Researcher: The binder covers a face of archaeal translation initiation factor 5A made of strands and adjoining loops, where basic side chains lie beside hydrophobic ones. It is a nanobody, and both chains are numbered sequentially.

Target: MSKPSDLGSLKIGSYILLPHSDQPSGEPCRIVEYDTSKPGKHGAAKARIVAEGIFDGQKRPHVGPVSMQIHVPMINKKVGQIISMTGDTVQLMDSETFETIDVTLIDDEVQGKLENGQNVEYWVVMDKTKIMRIKT

Starting nanobody: QVQLQESGGGLVQAGGSLRLSCAASGSVSSNSDNTWYRQAPGKQREWVATMFNGRPTYYASSVEGRFTLSRDNAKNTVYLQMNSLKPEDTAVYYCNLYQGSYDYWGQGTQVTVSS

Computed backbone of the complex, before any changes:
């Protein structure tokens, strides 16, 4: 799920779908650098960005006219409780629905710090899921 | 109309250095952006470094501190100085120039880092 927008309406901290060969709908990224310039009297302004992939952490530059149509992904932020950890998999129970899910992607900030019974914030974006932070 | 020619690739031992060049011919705008990408066999093309209109300069985390991007406007040439090379840096390196709402690409230059 995503919404169309103009490249020029985004800012640092905005989310954007950028091209990715393994994901036809694009890779969800967060803008970490943003700059605009006017190219003289008759040119369209351009925006220059650097964005980081939410799930892979990879930086991606992008440049284009401010009027360029892009898509902004919906970020579904949820809370779950850790039930078990086996190998690379963390099993969560969602705190609102009580459904269980298996998550293998964990943000570097909390890697190695997770314990059974903790509440965590996890994100669901374009059918991908990642544990982002511990909730206290 | 711009044509790009990369050079400076080759075989080097780990820990060594190479300097890649991307020479542009034709009408190069002073308001242009330069990017290096690389692609290893069987992998996606990976961003390496970008210079927006000569400044500022940005690097992928995997190369920051080891690679330096610079531009010589008099020669219409962009350089990628690659130090402390690792086998993981082995790839075909492509330069890109963005100006006038167009991307221009070089043909690529092979960099091979042996252990």
């Amino acid at each position: 799920m995503s919404k169309p927008s103009d490249l020029g309406s985004l800012k640092i901290g905005s989310y954007i779908l950028l091209p990715h060969s393994d994901q036809p709908s694009g890779e969800p990224c967060r803008i970490v650098e943003y700059d605009t310039s006017k190219p003289g009297k008759h040119g369209a302004a351009k925006a220059r960005i650097v964005a980081e992939g939410i799930f892979d952490g990879q930086k991606r530059p992008h440049v284009g006219p401010v009027s360029m149509q892009i898509h902004v992904p919906m970020i579904n932020k949820k809370v779950g409780q850790i039930i078990s950890m086996t190998g690379d998999t963390v099993q969560l129970m969602d705190s609102e629905t009580f459904e269980t899910i298996d998550v293998t992607l964990i943000d570097d900030e909390v890697q190695g710090k997770l314990e059974n019974g903790q509440n965590v914030e996890y994100w669901v974006v374009m059918d991908k899921t990642k544990i982002m932070r511990i909730k206290t | 109309q711009v044509q790009l020619q990369e050079s400076g690739g080759g075989l080097v031992q780990a820990g060594g250095s190479l300097r890649l060049s991307c020479a542009a011919s034709g009408s190069v705008s002073s308001n242009s952006d330069n990017t290096w990408y690389r692609q290893a066999p069987g992998k996606q093309r990976e961003w390496v470094a970008t210079m927006f209109n000569g400044r500022p300069t940005y690097y992928a985390s995997s190369v920051e501190g080891r690679f330096t991007l610079s531009r010589d406007n008099a020669k219409n040439t962009v350089y990628l100085q690659m130090n402390s090379l690792k086998p993981e840096d082995t790839a075909v390196y492509y330069c890109n120039l963005y100006q006038g709402s167009y991307d221009y690409w070089g043909q690529g230059t092979q960099v091979t880092v042996s252990s």

Modeller: All structures and effects here are expectations from a structure prediction model, and real binding may differ. At the start, the nanobody's CDR1 meets target K46 and R48, CDR2 lies over the strands around V50 and P61, and CDR3 reaches V63 and G64. The best design so far serves as the template for each variant.

Researcher: Take D to S at position 33, N to A at 53 and Y to T at 98. Binder D33 forms salt bridges with target K46 and R48, N53 grazes R48, and Y98 rests against K46, V63 and G64. Would you keep this variant or drop it?

Modeller: Drop it; predicted binding suffers, and there is no reliable pose. Losing a charge and a ring could both matter, but the three mutations can't be separated.

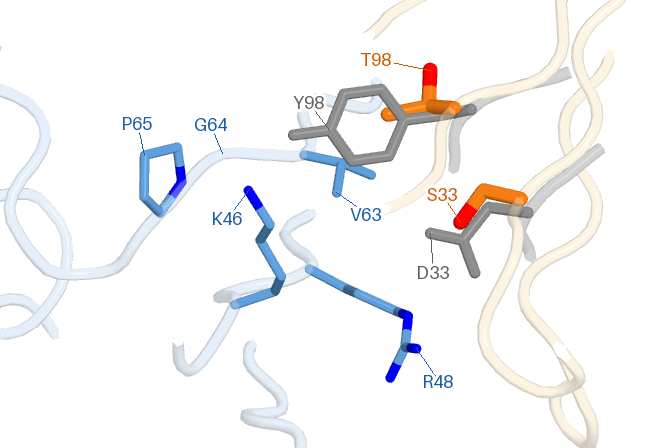
Y to T at 98 and D to S at 33 near target K46, R48 and V63, with old side chains gray, new ones orange and target residues blue. Here and below, any dashes link polar atoms that lie close in one sampled model; only those that persist from model to model count as bonds in the text.

Researcher: Would one anticipate weaker binding from Y to R at position 98 alone, replacing the ring against target K46, V63 and G64?

Modeller: Yes, weaker binding is anticipated, with no dependable placement. Arginine probably suits this spot poorly, bringing positive charge near target K46 and lacking a ring to cover V63.

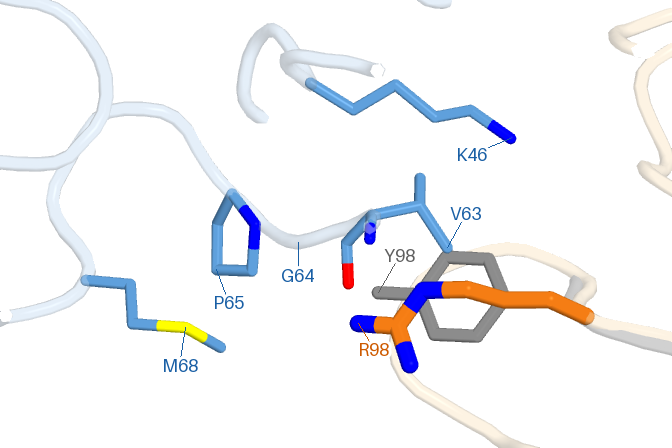
Y to R at 98, laid onto the earlier pose, near target K46, V63, G64 and P65.

Researcher: How does binding shift with D to Q at position 33, F to Y at 52 and Y to L at 98? Besides the salt bridges and ring we discussed, this alters binder F52, which lies against target R48, I49 and V50.

Modeller: The prediction shifts downward, and the docking is uncertain. Glutamine can't form salt bridges and leucine isn't flat, but neither can be singled out, nor can the added hydroxyl.

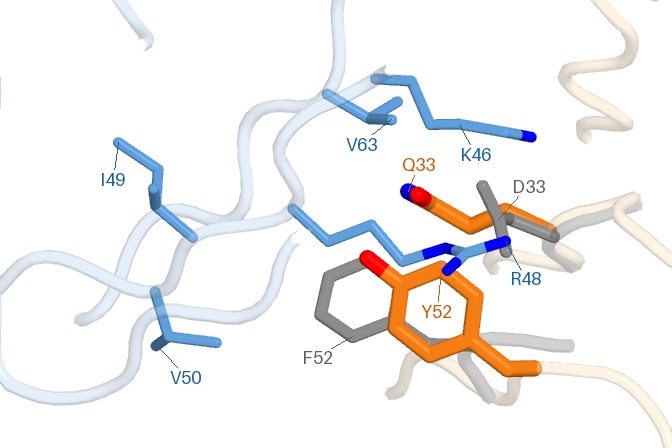
F to Y at 52 and D to Q at 33, laid onto the earlier pose, near target K46, R48 and V50.

Researcher: Binder Y58 in CDR2 contacts target E33 and V50. Keep or drop Y to A at position 58?

Modeller: Drop it; modelled binding weakens, and no clear pose emerges. A methyl group presumably leaves V50 uncovered.

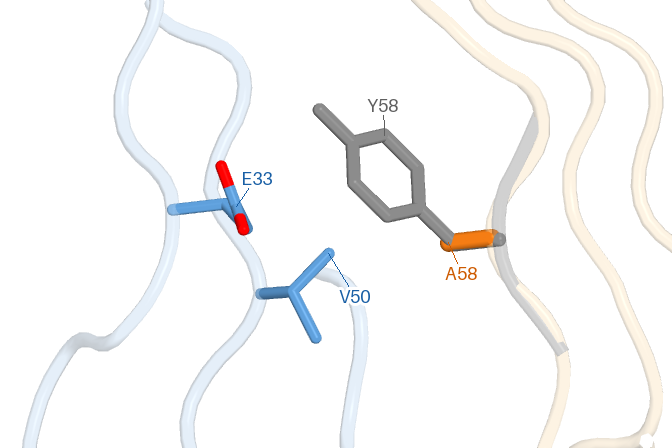
Y to A at 58, laid onto the earlier pose, near target E33 and V50.

Researcher: Binder S101 in CDR3 has no lasting contact with the target. Would you expect S to I at position 101 to bind less well?

Modeller: No, I would expect better binding, and this becomes the template. I101 reaches target A44, probably adding hydrophobic contact with that loop. Elsewhere, binder K43 gains a salt bridge to target D22 and binder S61 a backbone hydrogen bond to Q58, while binder N31 loses its backbone bond to K46.

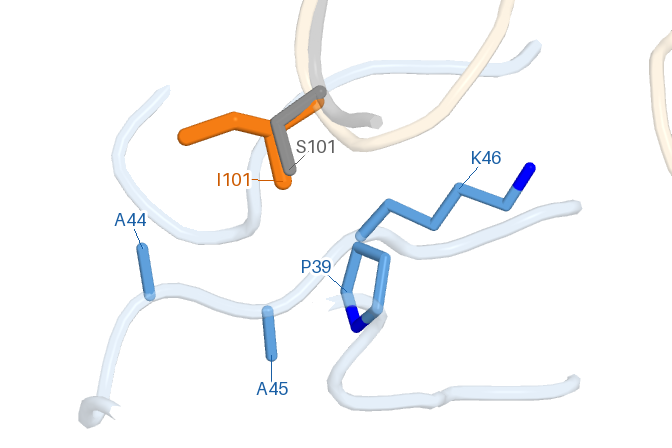
S to I at 101, with the old binder laid onto the new pose, near target P39, A44, A45 and K46.

Researcher: Can you tell me how binding moves with Y to V at position 98, where the ring meets target K46, V63 and G64?

Modeller: It falls steeply in the prediction, leaving no trustworthy pose. Valine is hydrophobic, but likely too short to span that surface.

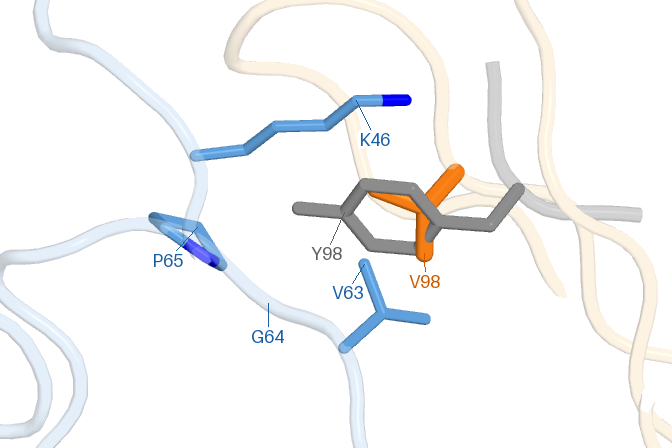
Y to V at 98 near target K46, V63, G64 and P65.

Researcher: And Y to F at position 98, against those same residues: keep or drop?

Modeller: Keep it; predicted binding improves, so the template now carries F98 and I101. F98 retains those contacts and adds target P65, and binder N31 regains its backbone bond to K46. The ring seems to be what counts, and it may settle better here without a hydroxyl.

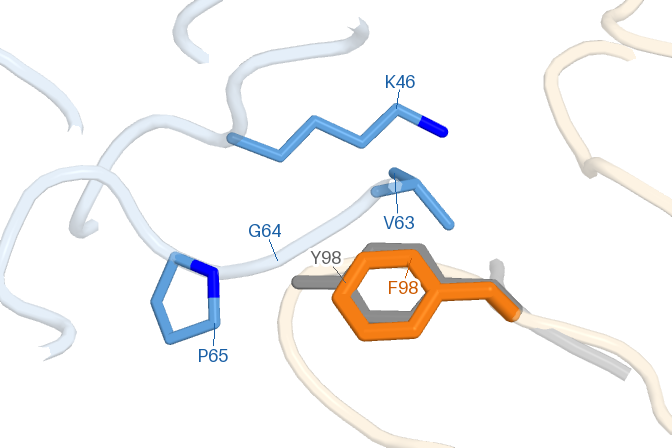
Y to F at 98 near target K46, V63, G64 and P65.

Researcher: Consider F to H at position 52, Y to G at 58 and F to W at 98. In this template, binder F52 touches target R48, P61, H62 and V63. Y58 hydrogen-bonds to E33 and covers V50 and P61, while F98 spans K46 and V63 through P65. Is weaker binding anticipated?

Modeller: Yes, much weaker, and the model can't place the binder confidently. One ring turns polar, one vanishes and one grows, so this doesn't establish whether tryptophan alone would fit.

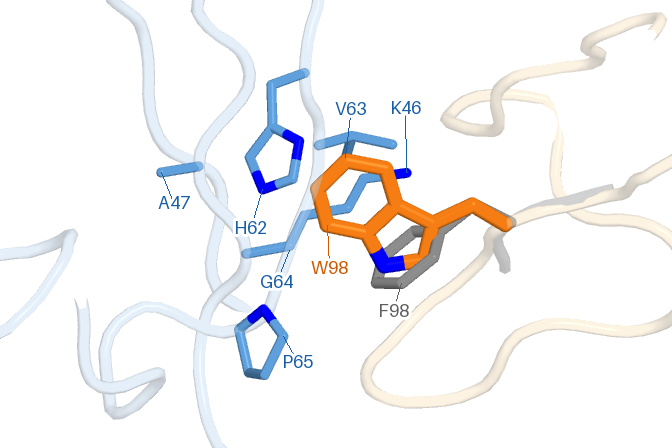
F to W at 98, laid onto the earlier pose, near target K46, H62, V63 and P65.

Researcher: Which way does binding go with D to E at position 33, where the aspartate pairs with target K46 and R48?

Modeller: Sharply downward, as computed, with no settled pose. The charge is unchanged, which suggests that length matters: an extra methylene may push the carboxylate out of position.

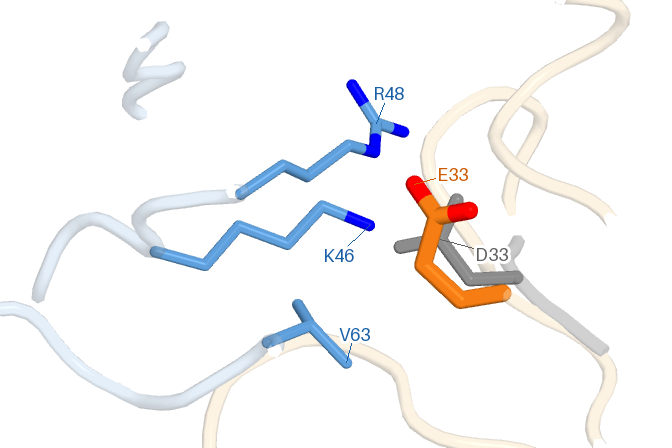
D to E at 33, laid onto the earlier pose, near target K46, R48 and V63.

Researcher: Would you keep F to V at position 52, replacing the ring that touches target R48 and P61 through V63?

Modeller: I'd drop it; predicted binding suffers badly, and the arrangement is uncertain. Valine probably can't fill the space between the arginine and that strand.

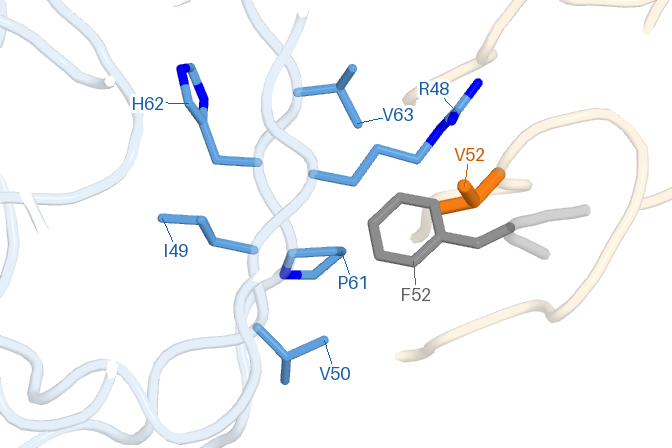
F to V at 52 near target R48, P61, H62 and V63.

Researcher: Take D to N at position 33, Y to N at 58 and F to L at 98. These binder residues meet target K46 and R48, then E33, V50 and P61, then K46 and V63 through P65. Should we expect poorer binding?

Modeller: Yes, far poorer binding is expected, without a credible pose. A charge and two rings disappear together, so the loss may be shared.

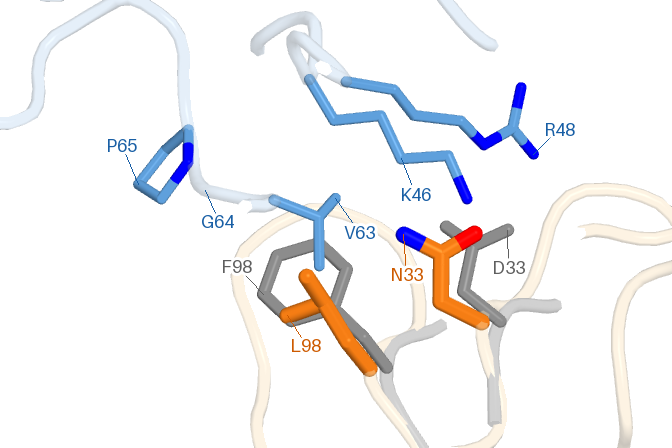
F to L at 98 and D to N at 33, laid onto the earlier pose, near target K46, R48, V63 and P65.

Researcher: Binder I101 now leans on target A44 and P65. Does I to A at position 101 shift binding?

Modeller: It shifts downward in the model. Alanine only brushes those two residues, supporting the idea that this position needs hydrophobic reach.

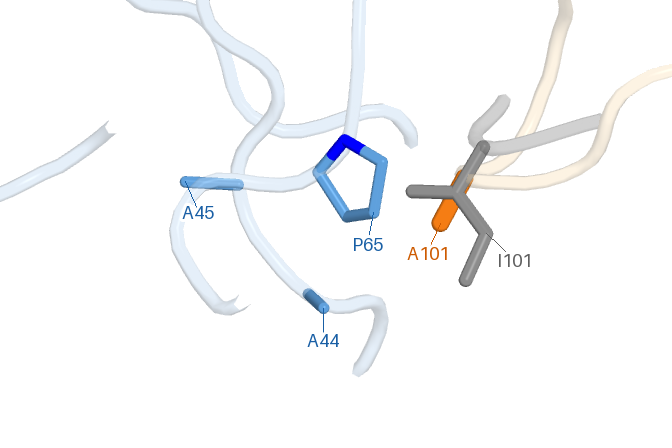
I to A at 101 near target A44, A45 and P65.

Researcher: Keep or drop F to L at position 52, F to L at 98 and I to G at 101? Binder F52 and F98 both touch target V63, with R48 and K46 respectively, and I101 meets A44 and P65.

Modeller: Drop it; computed binding is much worse, and no pose is convincing. All three mutations shrink hydrophobic side chains, a plausible cause, though their shares are unknown.

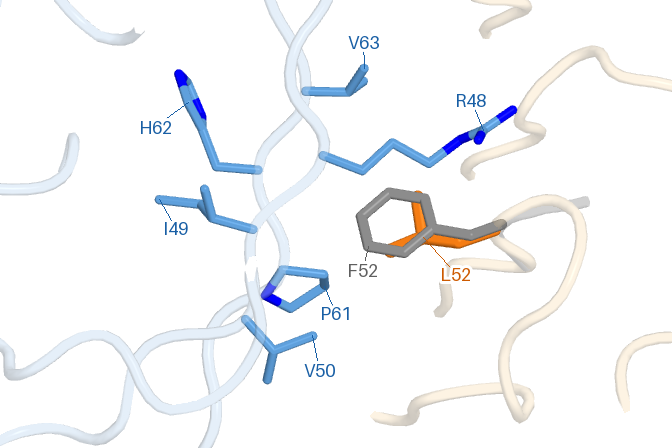
F to L at 52, laid onto the earlier pose, near target R48, P61, H62 and V63.

Researcher: Would F to Q at position 52 alone be expected to weaken binding? That is again the ring between target R48 and P61 through V63.

Modeller: Yes, a large loss is expected, with the binder's position unresolved. Glutamine is longer than valine, but polar and flexible. Together they suggest a need for a broad hydrophobic face.

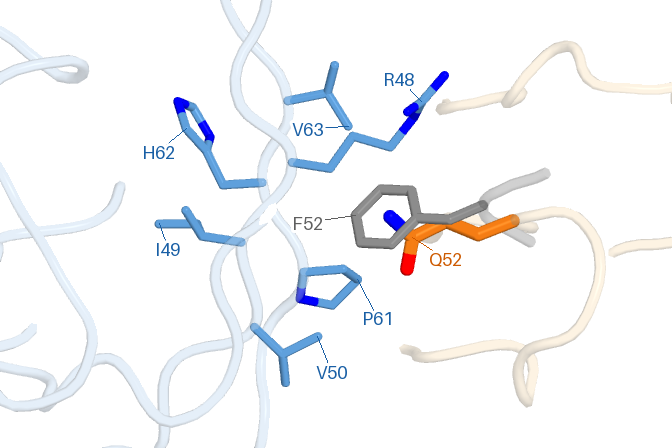
F to Q at 52 near target R48, P61, H62 and V63.

Researcher: Binder N31 in CDR1 has a backbone hydrogen bond to target K46 and a hydrogen bond to R48. How does binding respond to N to D at position 31?

Modeller: It rises strongly in the prediction, and D31 joins F98 and I101 in the template. A salt bridge to R48 replaces those bonds. Aspartate has nearly the shape of asparagine, so it likely adds complementary charge without crowding this basic patch. In the framework, binder Y37 also gains contact with target H20, and binder W47 forms a backbone hydrogen bond with it.

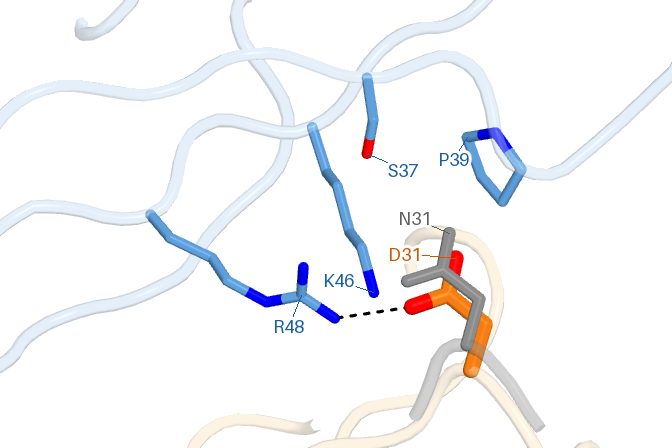
N to D at 31 near target S37, P39, K46 and R48.

Researcher: Would you keep F to I at position 98, G to S at 100 and I to F at 101? Binder F98 covers target K46 and V63 through P65, G100 skims P39 and K46, and I101 touches P39, A44 and P65.

Modeller: No, drop it; predicted binding falls a long way. The pose moves and the H20 contacts go. I98 holds only V63, S100 makes no stable contact, and F101 takes over K46 and G64 while touching P65. A ring at 101 apparently doesn't substitute for one at 98, though no mutation is isolated here.

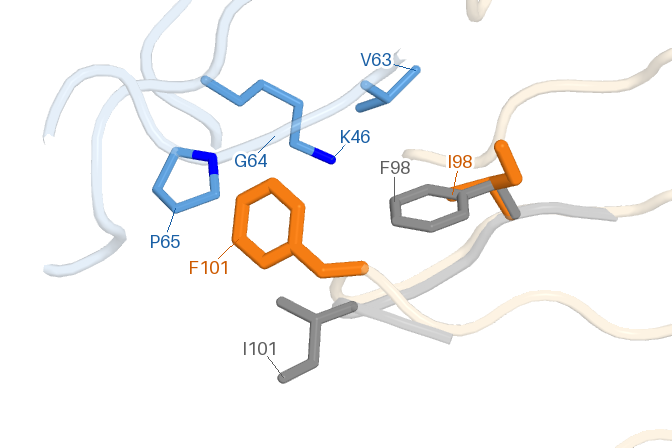
I to F at 101 and F to I at 98, with the old binder laid onto the new pose, near target K46, V63, G64 and P65.

Researcher: Binder P56 in CDR2 makes no consistent target contact. Would one anticipate weaker binding from P to R at position 56?

Modeller: No, comparable binding is anticipated, so the template stands. R56 forms salt bridges with target E33 and D35, but sits near the positive R48. Binder D31 and N53 gain contacts, while binder R55 loses its bridge to E33 and the H20 contacts disappear. The gains and losses may cancel.

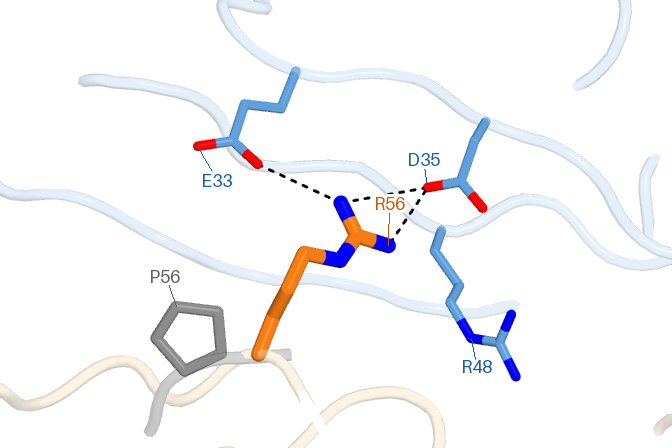
P to R at 56 near target E33, D35 and R48.

Researcher: How does binding shift if P to R at position 56 comes with Y to F at 58 and I to L at 101? In the template, binder P56 has no regular partner, Y58 covers target V50 and P61, and I101 meets P39, A44 and P65.

Modeller: The prediction shifts upward, and all three are carried forward. R56 pairs with E33, F58 keeps both contacts, and L101 adds K46 to its predecessor's three. Binder N53 gains contact with R48, while R55 loses its bridges to E33 and D35. Since R56 alone changed little, F58, L101 or the combination probably accounts for the gain.

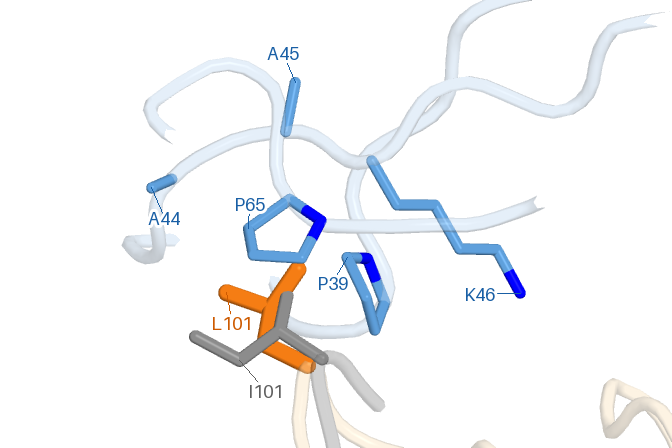
I to L at 101 near target P39, A44, K46 and P65.

Researcher: Which design comes out best overall?

Modeller: That last variant, which differs from the start at D31, R56, F58, F98 and L101. It has a confidently modelled interface and is predicted to bind far better than the starting nanobody.

Final design: QVQLQESGGGLVQAGGSLRLSCAASGSVSSDSDNTWYRQAPGKQREWVATMFNGRRTFYASSVEGRFTLSRDNAKNTVYLQMNSLKPEDTAVYYCNLFQGLYDYWGQGTQVTVSS

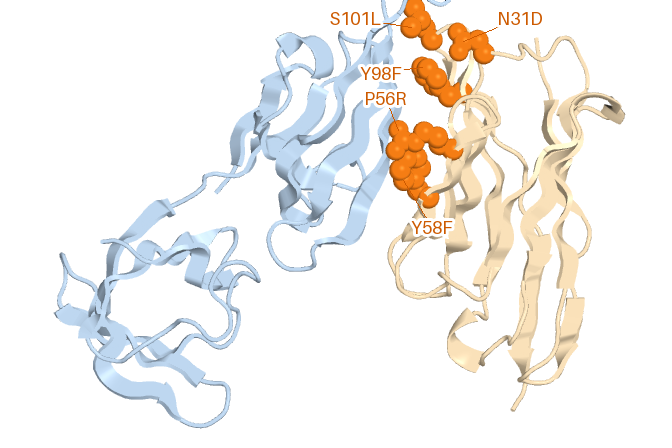
The whole final complex, with the target pale blue, the binder pale orange and side chains that differ from the start as orange spheres.

Researcher: So what does this target want from a binder?

Modeller: The predictions favor short acidic side chains at binder positions 31 and 33, facing target K46 and R48. They favor phenylalanine at 52, between R48 and P61 through V63, and at 98, across K46 and V63 through P65. Position 58 suits an aromatic ring over V50 and P61, and 101 suits isoleucine or leucine against P39, A44 and P65. Binder W47 and T50 also cover P61, and S61 bonds to Q58, though these were never varied. Arginine at 56 can pair with E33 but shows no predicted benefit alone.

The predictions argue against lengthening D33, putting valine or glutamine at 52, putting valine or arginine at 98, and trimming 58 or 101 to alanine.